Student: The target is the bifunctional protein PyrR from Desulfarculaceae: MITPASRQAPKICYNAGHIAKGIDAIARSVVAKRPDPDGLAIIGIHTGGDILLRRIIQAISRRIGRLPVVDVGLLDISFYRDDWSRLSQAPTVRATIIPFDIDERHILLVDDVIFTGRTIRAGLEAIFSLGRPASVDLAVLVDRGHRELPIQPNYVGLTLPTQLQQSVNVFLHEDPQADYALLEDAKYSV

The starting minibinder is: SKKKLFRKIRRKLQSILRKVYKKIAEDAKDNGLSDDEVEYKLWEALLLYQKIMAVVYYIVILN

Modelled complex:
Amino acid sequence: MITPASRQAPKICYNAGHIAKGIDAIARSVVAKRPDPDGLAIIGIHTGGDILLRRIIQAISRRIGRLPVVDVGLLDISFYRDDWSRLSQAPTVRATIIPFDIDERHILLVDDVIFTGRTIRAGLEAIFSLGRPASVDLAVLVDRGHRELPIQPNYVGLTLPTQLQQSVNVFLHEDPQADYALLEDAKYSV
Amino acid sequence: SKKKLFRKIRRKLQSILRKVYKKIAEDAKDNGLSDDEVEYKLWEALLLYQKIMAVVYYIVILN
């Protein structure tokens, strides 16, 4: 039986429980590498990076028994993007807020979904335009595959095999019980 | 340099934040605060630190 290439209805591929476990997996691996995470600079990529970043910090806090002393930043990469999804909406522009010196810092870069790696390349370019970090680790909640660059996250919450034409979108909320991720056919998501 | 001054201030503010965390933990033990109350207070302290750091960055680095 051949499945038609027609648009598929959007479906929830991850519920709140899956997302919570993915965030915990990231936090567990970060703490394994850095049992004392004080002094990390944690930078989230817009959009959704602010909530994800807070959720990861909270998960780290639960594991170490205290809230870590970290610097927190948000990065808008819409200016640096070089992939425009065909028929996808234009990127939302948000403010970059990195109120600290990048030089010699150990940076944890955080994004919700890794696809081709082009978003992460743009994020790295933006970071290195600000200074010379000692290191940059990458945490992503969802790895959906289809890499076009030699970029691999250090920490992955959830792995989701997808087809090239599909899209994965993560929706994080103030109430974590409302979190979900959608899998849908990107050609028909306008 | 401006960066050396900023880093010195950041280290001092981070030391203060650690002391605030310890005080919150001590108060929680002494007063029987719930886990939710403790988490809220800790998060407020971190958010205040971030706001202060943003002002310090503006004053020391950007000006």

Tutor: Every structure and outcome we discuss is computed, so treat each as plausible but unmeasured.

Student: My colleague thinks the binder's L46F mutant binds more poorly than the starting design. Is that true?

Tutor: No, predicted binding is comparable. Leu46, on the binder's second helix, rests against target Leu67. Phenylalanine also reaches target Ile57, Val70 and Val72, but the wider hydrophobic contact brings no clear benefit. The starting design remains the baseline.

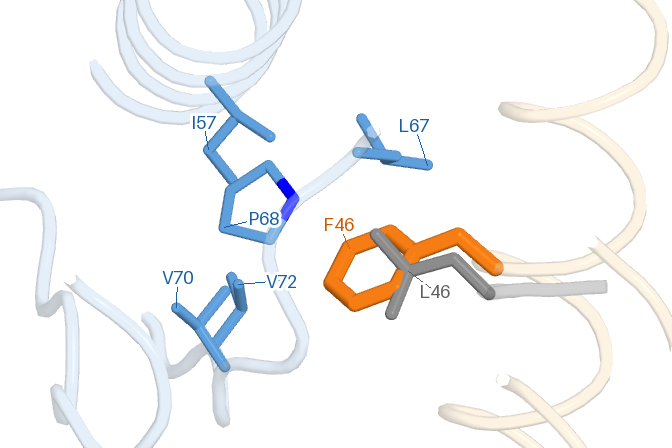
L46F beside target Ile57, Leu67, Val70 and Val72, with the old side chain gray, the new one orange and target residues blue. Each close-up shows one of several predicted models, with close polar atoms joined by dashes; only those that persist from model to model count as bonds in the text.

Student: Should Q14L/Y21V be avoided?

Tutor: Yes, predicted binding drops. In the baseline's first helix, Gln14 and Tyr21 both lean on target Val69, and the tyrosine also meets target Leu67 and hydrogen-bonds to the Pro68 backbone. The mutant cannot be placed reliably. Valine lacks tyrosine's reach and hydroxyl, which may matter, but either replacement could be responsible.

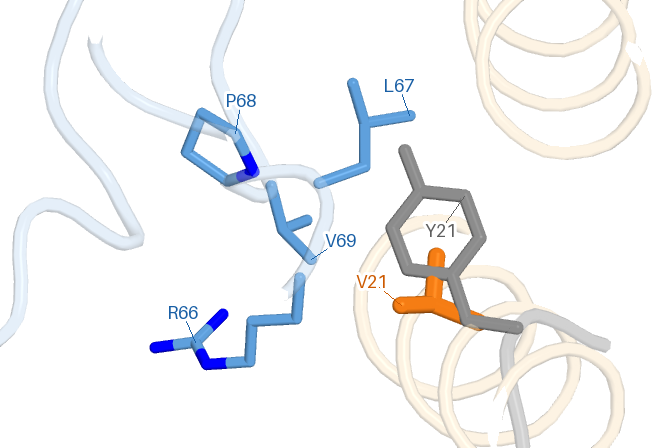
Y21V near target Leu67, Pro68 and Val69.

Student: Would you keep L46V/Q50L or drop it?

Tutor: Drop it; modelled binding suffers. Binder Leu46 and Gln50 contact target Leu67 and Val72, respectively. How the mutant sits is uncertain, though a shorter side chain at 46 or the loss of a polar amide at 50 could spoil the fit.

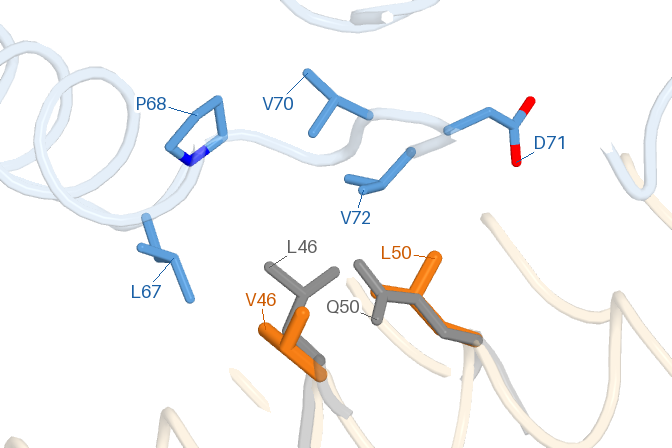
L46V/Q50L laid onto the baseline's pose, near target Leu67, Asp71 and Val72.

Student: Is Y40E a weaker or stronger partner for the target?

Tutor: Much stronger, the predictions suggest. Tyr40, on the binder's second helix, has no lasting contact with the target, whereas glutamate forms a salt bridge with target Arg54. That charge pairing probably explains the gain, and Y40E becomes the baseline.

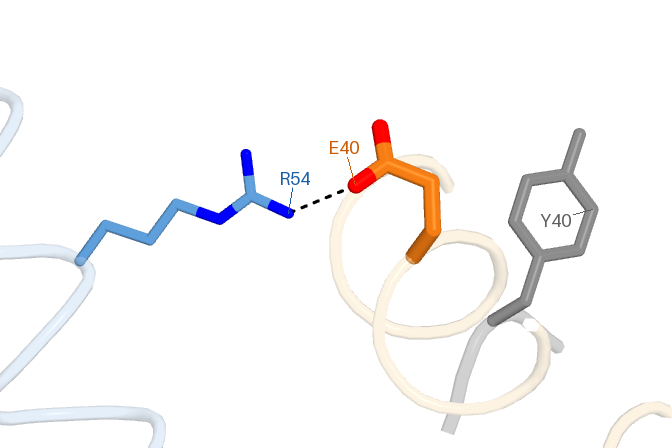
Y40E and target Arg54.

Student: Does R18L/Y21H raise, lower or preserve binding?

Tutor: It lowers predicted binding sharply, so the baseline stands. Binder Arg18, on the first helix, pairs with target Asp38 and lies against Val69. Leucine cannot form that salt bridge, and histidine may not reproduce the packing and hydrogen bond of binder Tyr21. Both ideas are inferences, since no dependable arrangement emerges for the mutant.

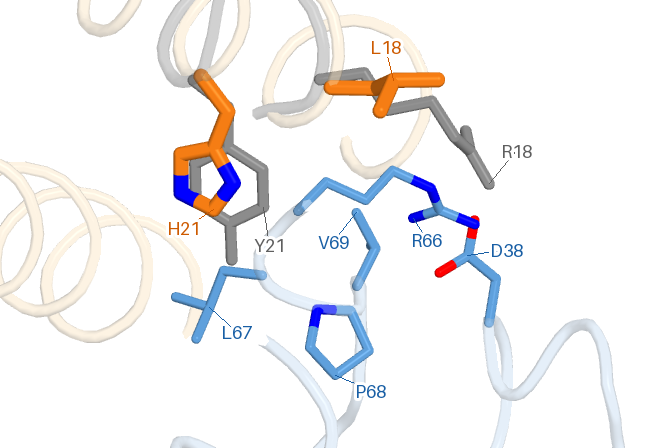
R18L/Y21H near target Asp38, Leu67, Pro68 and Val69.

Student: My colleague expects F6Y/R7K to bind more poorly than the baseline. Do you agree?

Tutor: No, it is predicted to bind more strongly. On the binder's first helix, Phe6 rests on target Phe100; tyrosine instead lies against target Asp101 and hydrogen-bonds to its backbone. Lysine at 7 forms a salt bridge with target Glu104, where arginine paired with Asp101. Target Asp101 also swaps binder Arg10 for Lys3 as a partner, and binder Gln50 leaves target Val72. The replacements may together suit this acidic loop better, and both join the baseline.

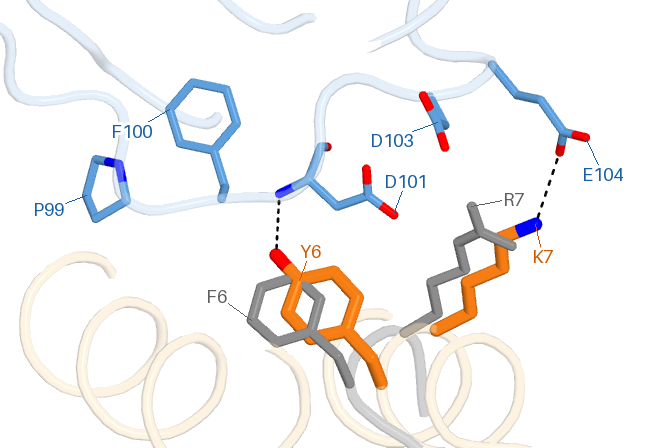
F6Y/R7K beside target Phe100, Asp101 and Glu104.

Student: Should I avoid E40D/Y57K?

Tutor: No, it boosts computed binding. Binder Asp40 keeps the salt bridge to target Arg54. Further along the second helix, Tyr57 lies across target Pro99, Phe100 and Asp101; lysine still touches Phe100 and hydrogen-bonds to the backbone of target Ile98 and Phe100, chemistry that suits its flexible amine. Binder Gln50 gains contacts with target Val72 and Pro99, and binder Ile61 with Asp101, while binder Leu17 and Leu46 lose target Val69 and Leu67. Neither replacement can take sole credit, and both enter the baseline.

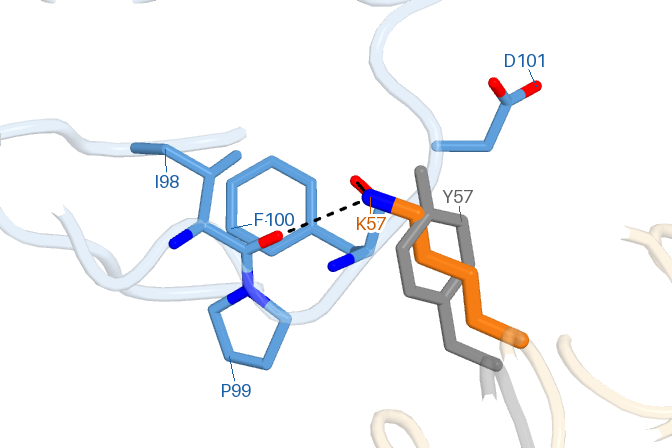
Y57K beside target Ile98, Pro99, Phe100 and Asp101.

Student: Keep Y6K/W43F, or drop it?

Tutor: Drop it; predicted binding suffers badly. Trp43, on the binder's second helix, sits against target Arg54 and Ile57, while binder Tyr6 engages target Asp101. A smaller ring at 43 or the missing phenol at 6 could hurt, but the mutant's position is too uncertain to say.

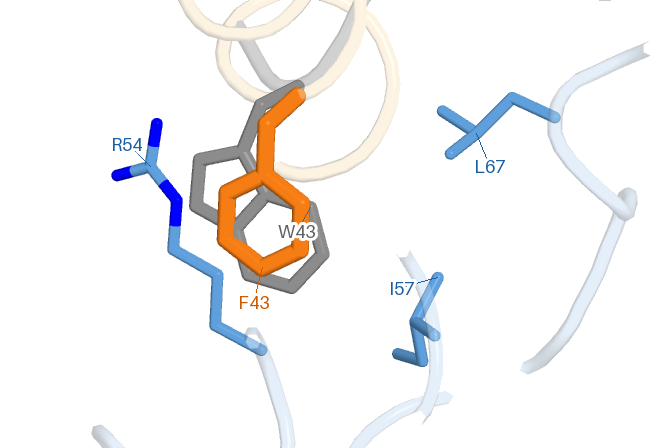
W43F near target Arg54, Ile57 and Leu67.

Student: Does E39R/I61P make a weaker or stronger partner?

Tutor: Far weaker, by prediction, so neither replacement stays. Binder Glu39 only grazes target Arg54 and Gln58, and arginine there puts a positive charge near target Arg62. At the other end of the second helix, proline loses Ile61's contact with target Asp101. Binder Gln50 and Ala54 also lose interactions with target Pro99, although other contacts form. Charge repulsion and proline's tendency to disrupt helices are both plausible causes.

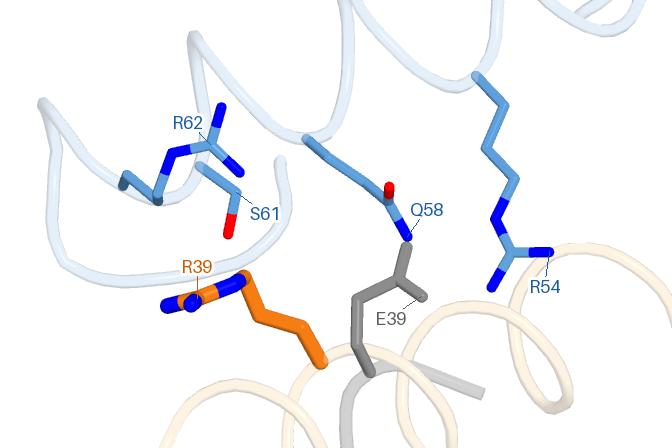
E39R near target Arg54, Gln58 and Arg62.

Student: Tell me whether R10K raises, lowers or preserves binding.

Tutor: It lowers modelled binding greatly. Arg10, on the binder's first helix, lies against target Arg105 despite their like charges. Lysine stays near that charge without the packing, and gains a salt bridge to target Asp71. Meanwhile binder Tyr6 loses target Asp101, and binder Lys7 loses Glu104. Those losses may outweigh the new bridge, so the baseline keeps arginine.

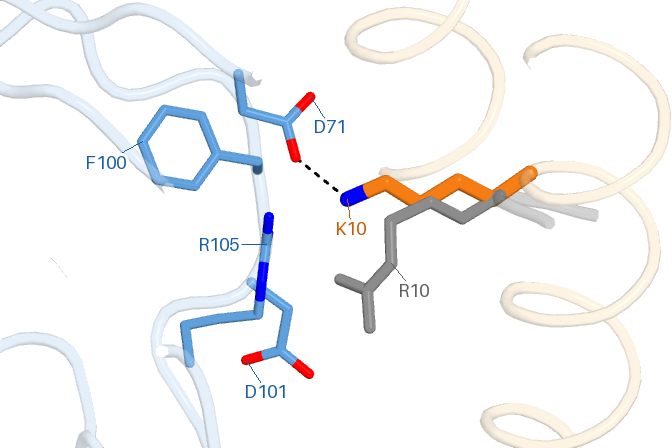
R10K among target Asp71, Asp101 and Arg105.

Student: Is R18K/W43F a poorer binder than the baseline, as my colleague believes?

Tutor: Yes, far poorer in the predictions, and it is set aside. Binder Lys18 retains target Asp38 and Val69, and binder Phe43 retains target Arg54 and Ile57. However, the lysine sits near positively charged target Arg66, and binder Gln50 loses its hydrogen bonds to the target backbone at Val72 and Pro99. Either change might contribute, even though both replacements look conservative.

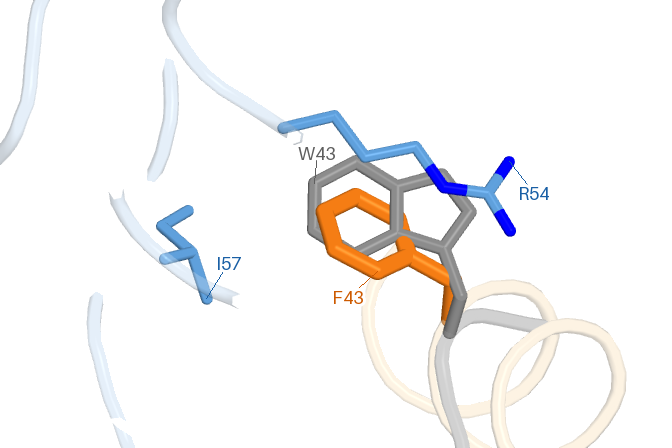
W43F beside target Arg54 and Ile57.

Student: Is Q14W/R18Y one to avoid?

Tutor: Yes, expected binding falls steeply. Binder Gln14 and Arg18 both touch target Val69. Tyrosine gives up the charge that pairs with target Asp38, and tryptophan may crowd the site, though there is no trustworthy model of this complex to check against.

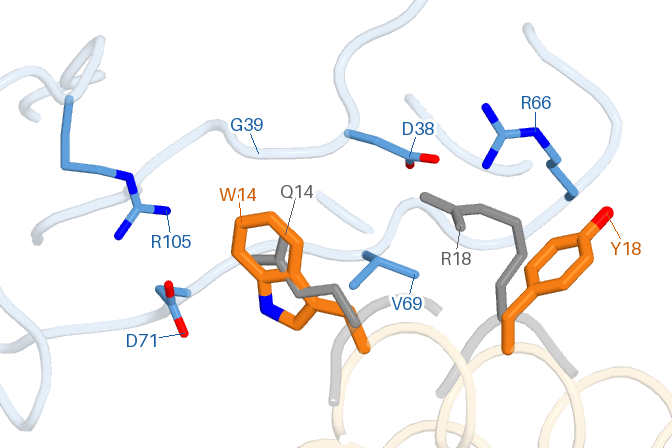
Q14W/R18Y near target Asp38, Arg66 and Val69.

Student: Would you keep or drop W43E/Q50F?

Tutor: Drop it; computed binding is much worse. In the baseline, Gln50 hydrogen-bonds to target Asp71 and the backbone of Val72 and Pro99, which a phenylalanine side chain cannot do. Glutamate at 43 removes the broad ring that covers target Arg54 and Ile57. Either loss could matter, but the mutant's own contacts are unresolved.

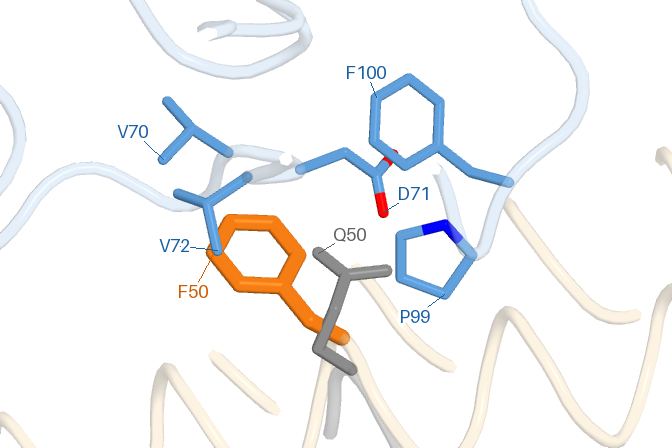
Q50F laid onto the baseline's pose, near target Asp71, Val72 and Pro99.

Student: Is the Y49V/Q50I mutant a weaker or stronger partner?

Tutor: Much weaker, it appears from the predictions, so the baseline holds. Tyr49 and Gln50, neighbours on the binder's second helix, both hydrogen-bond to target Asp71. Valine and isoleucine offer that acid no polar partner and are less comfortable in helices. That is a likely explanation only, as the mutant finds no convincing placement.

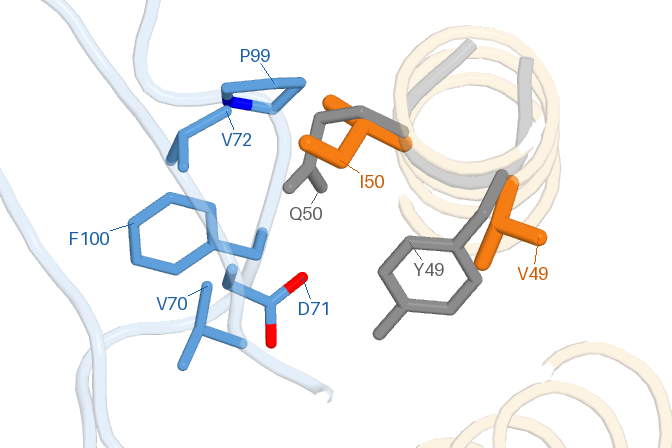
Y49V/Q50I laid onto the baseline's pose, near target Asp71, Val72 and Pro99.

Student: Does E39Y raise binding, lower it or preserve it?

Tutor: It preserves predicted binding. Where binder Glu39 merely brushes the target, tyrosine nestles against target Arg54, Gln58 and Leu67 and hydrogen-bonds to the backbone of Arg54 and Gln58. Binder Arg10 and Trp43 gain contacts too, but binder Tyr21 and Gln50 lose hydrogen bonds to target Pro68 and Pro99. The changes may cancel, and the baseline is unchanged.

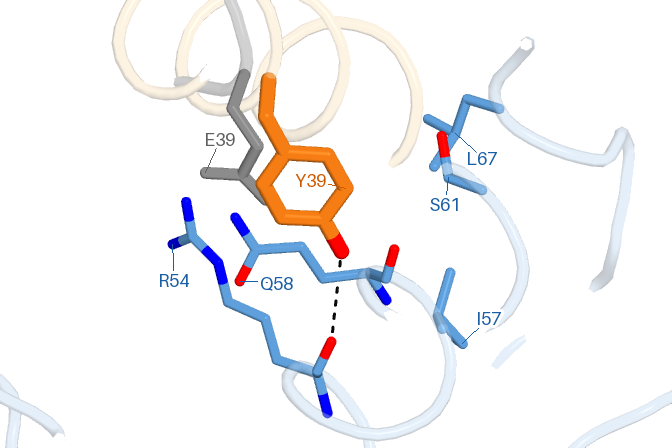
E39Y beside target Arg54, Gln58 and Leu67.

Student: My colleague suspects E39D binds more poorly than the baseline. What is your opinion?

Tutor: Modelled binding is comparable. Aspartate keeps the charge and, like glutamate, only skims target Arg54 and Gln58. A hydrogen bond appears between the backbones of binder Ala54 and target Pro99 without evident benefit, so the binder keeps Glu39.

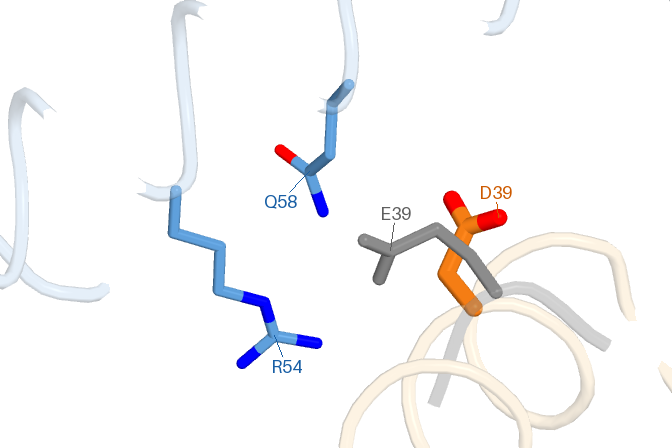
E39D near target Arg54 and Gln58.

Student: Which design is best overall?

Tutor: The one carrying F6Y/R7K/Y40D/Y57K, predicted to bind far better than the start: SKKKLYKKIRRKLQSILRKVYKKIAEDAKDNGLSDDEVEDKLWEALLLYQKIMAVVKYIVILN

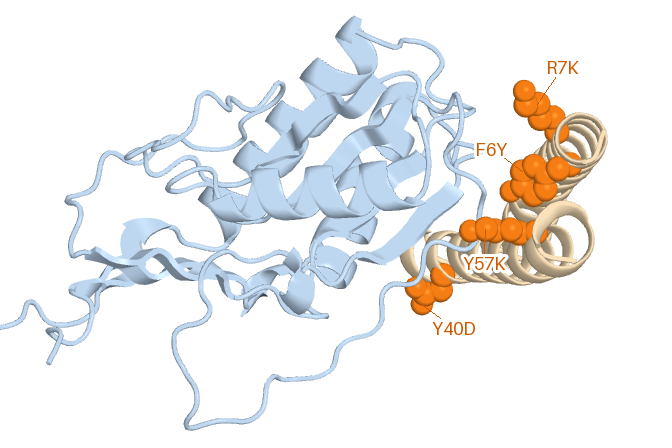
The final complex, with the target pale blue, the binder pale orange and the side chains of F6Y/R7K/Y40D/Y57K as orange spheres.

Student: What does this target want from a binder?

Tutor: The predictions favor an acid at binder position 40 facing target Arg54, the clearest single gain. Along the target loop from Ile98 to Arg105, they favor basic and hydrogen-bonding side chains: binder Lys3, Tyr6, Lys7, Lys57 and, specifically, arginine at 10.

They also favor keeping binder Arg18 for target Asp38, binder Gln14 and Tyr21 around target Val69, the large ring of binder Trp43 on target Arg54 and Ile57, and polar binder Tyr49 and Gln50 at target Asp71, although that evidence comes from paired replacements.

Binder position 46 tolerates phenylalanine, and 39 tolerates tyrosine or aspartate, with no predicted gain. The predictions disfavor mutants that make binder position 50 hydrophobic, shrink 21 or 43, remove Arg10 or Arg18, or combine arginine at 39 with proline at 61.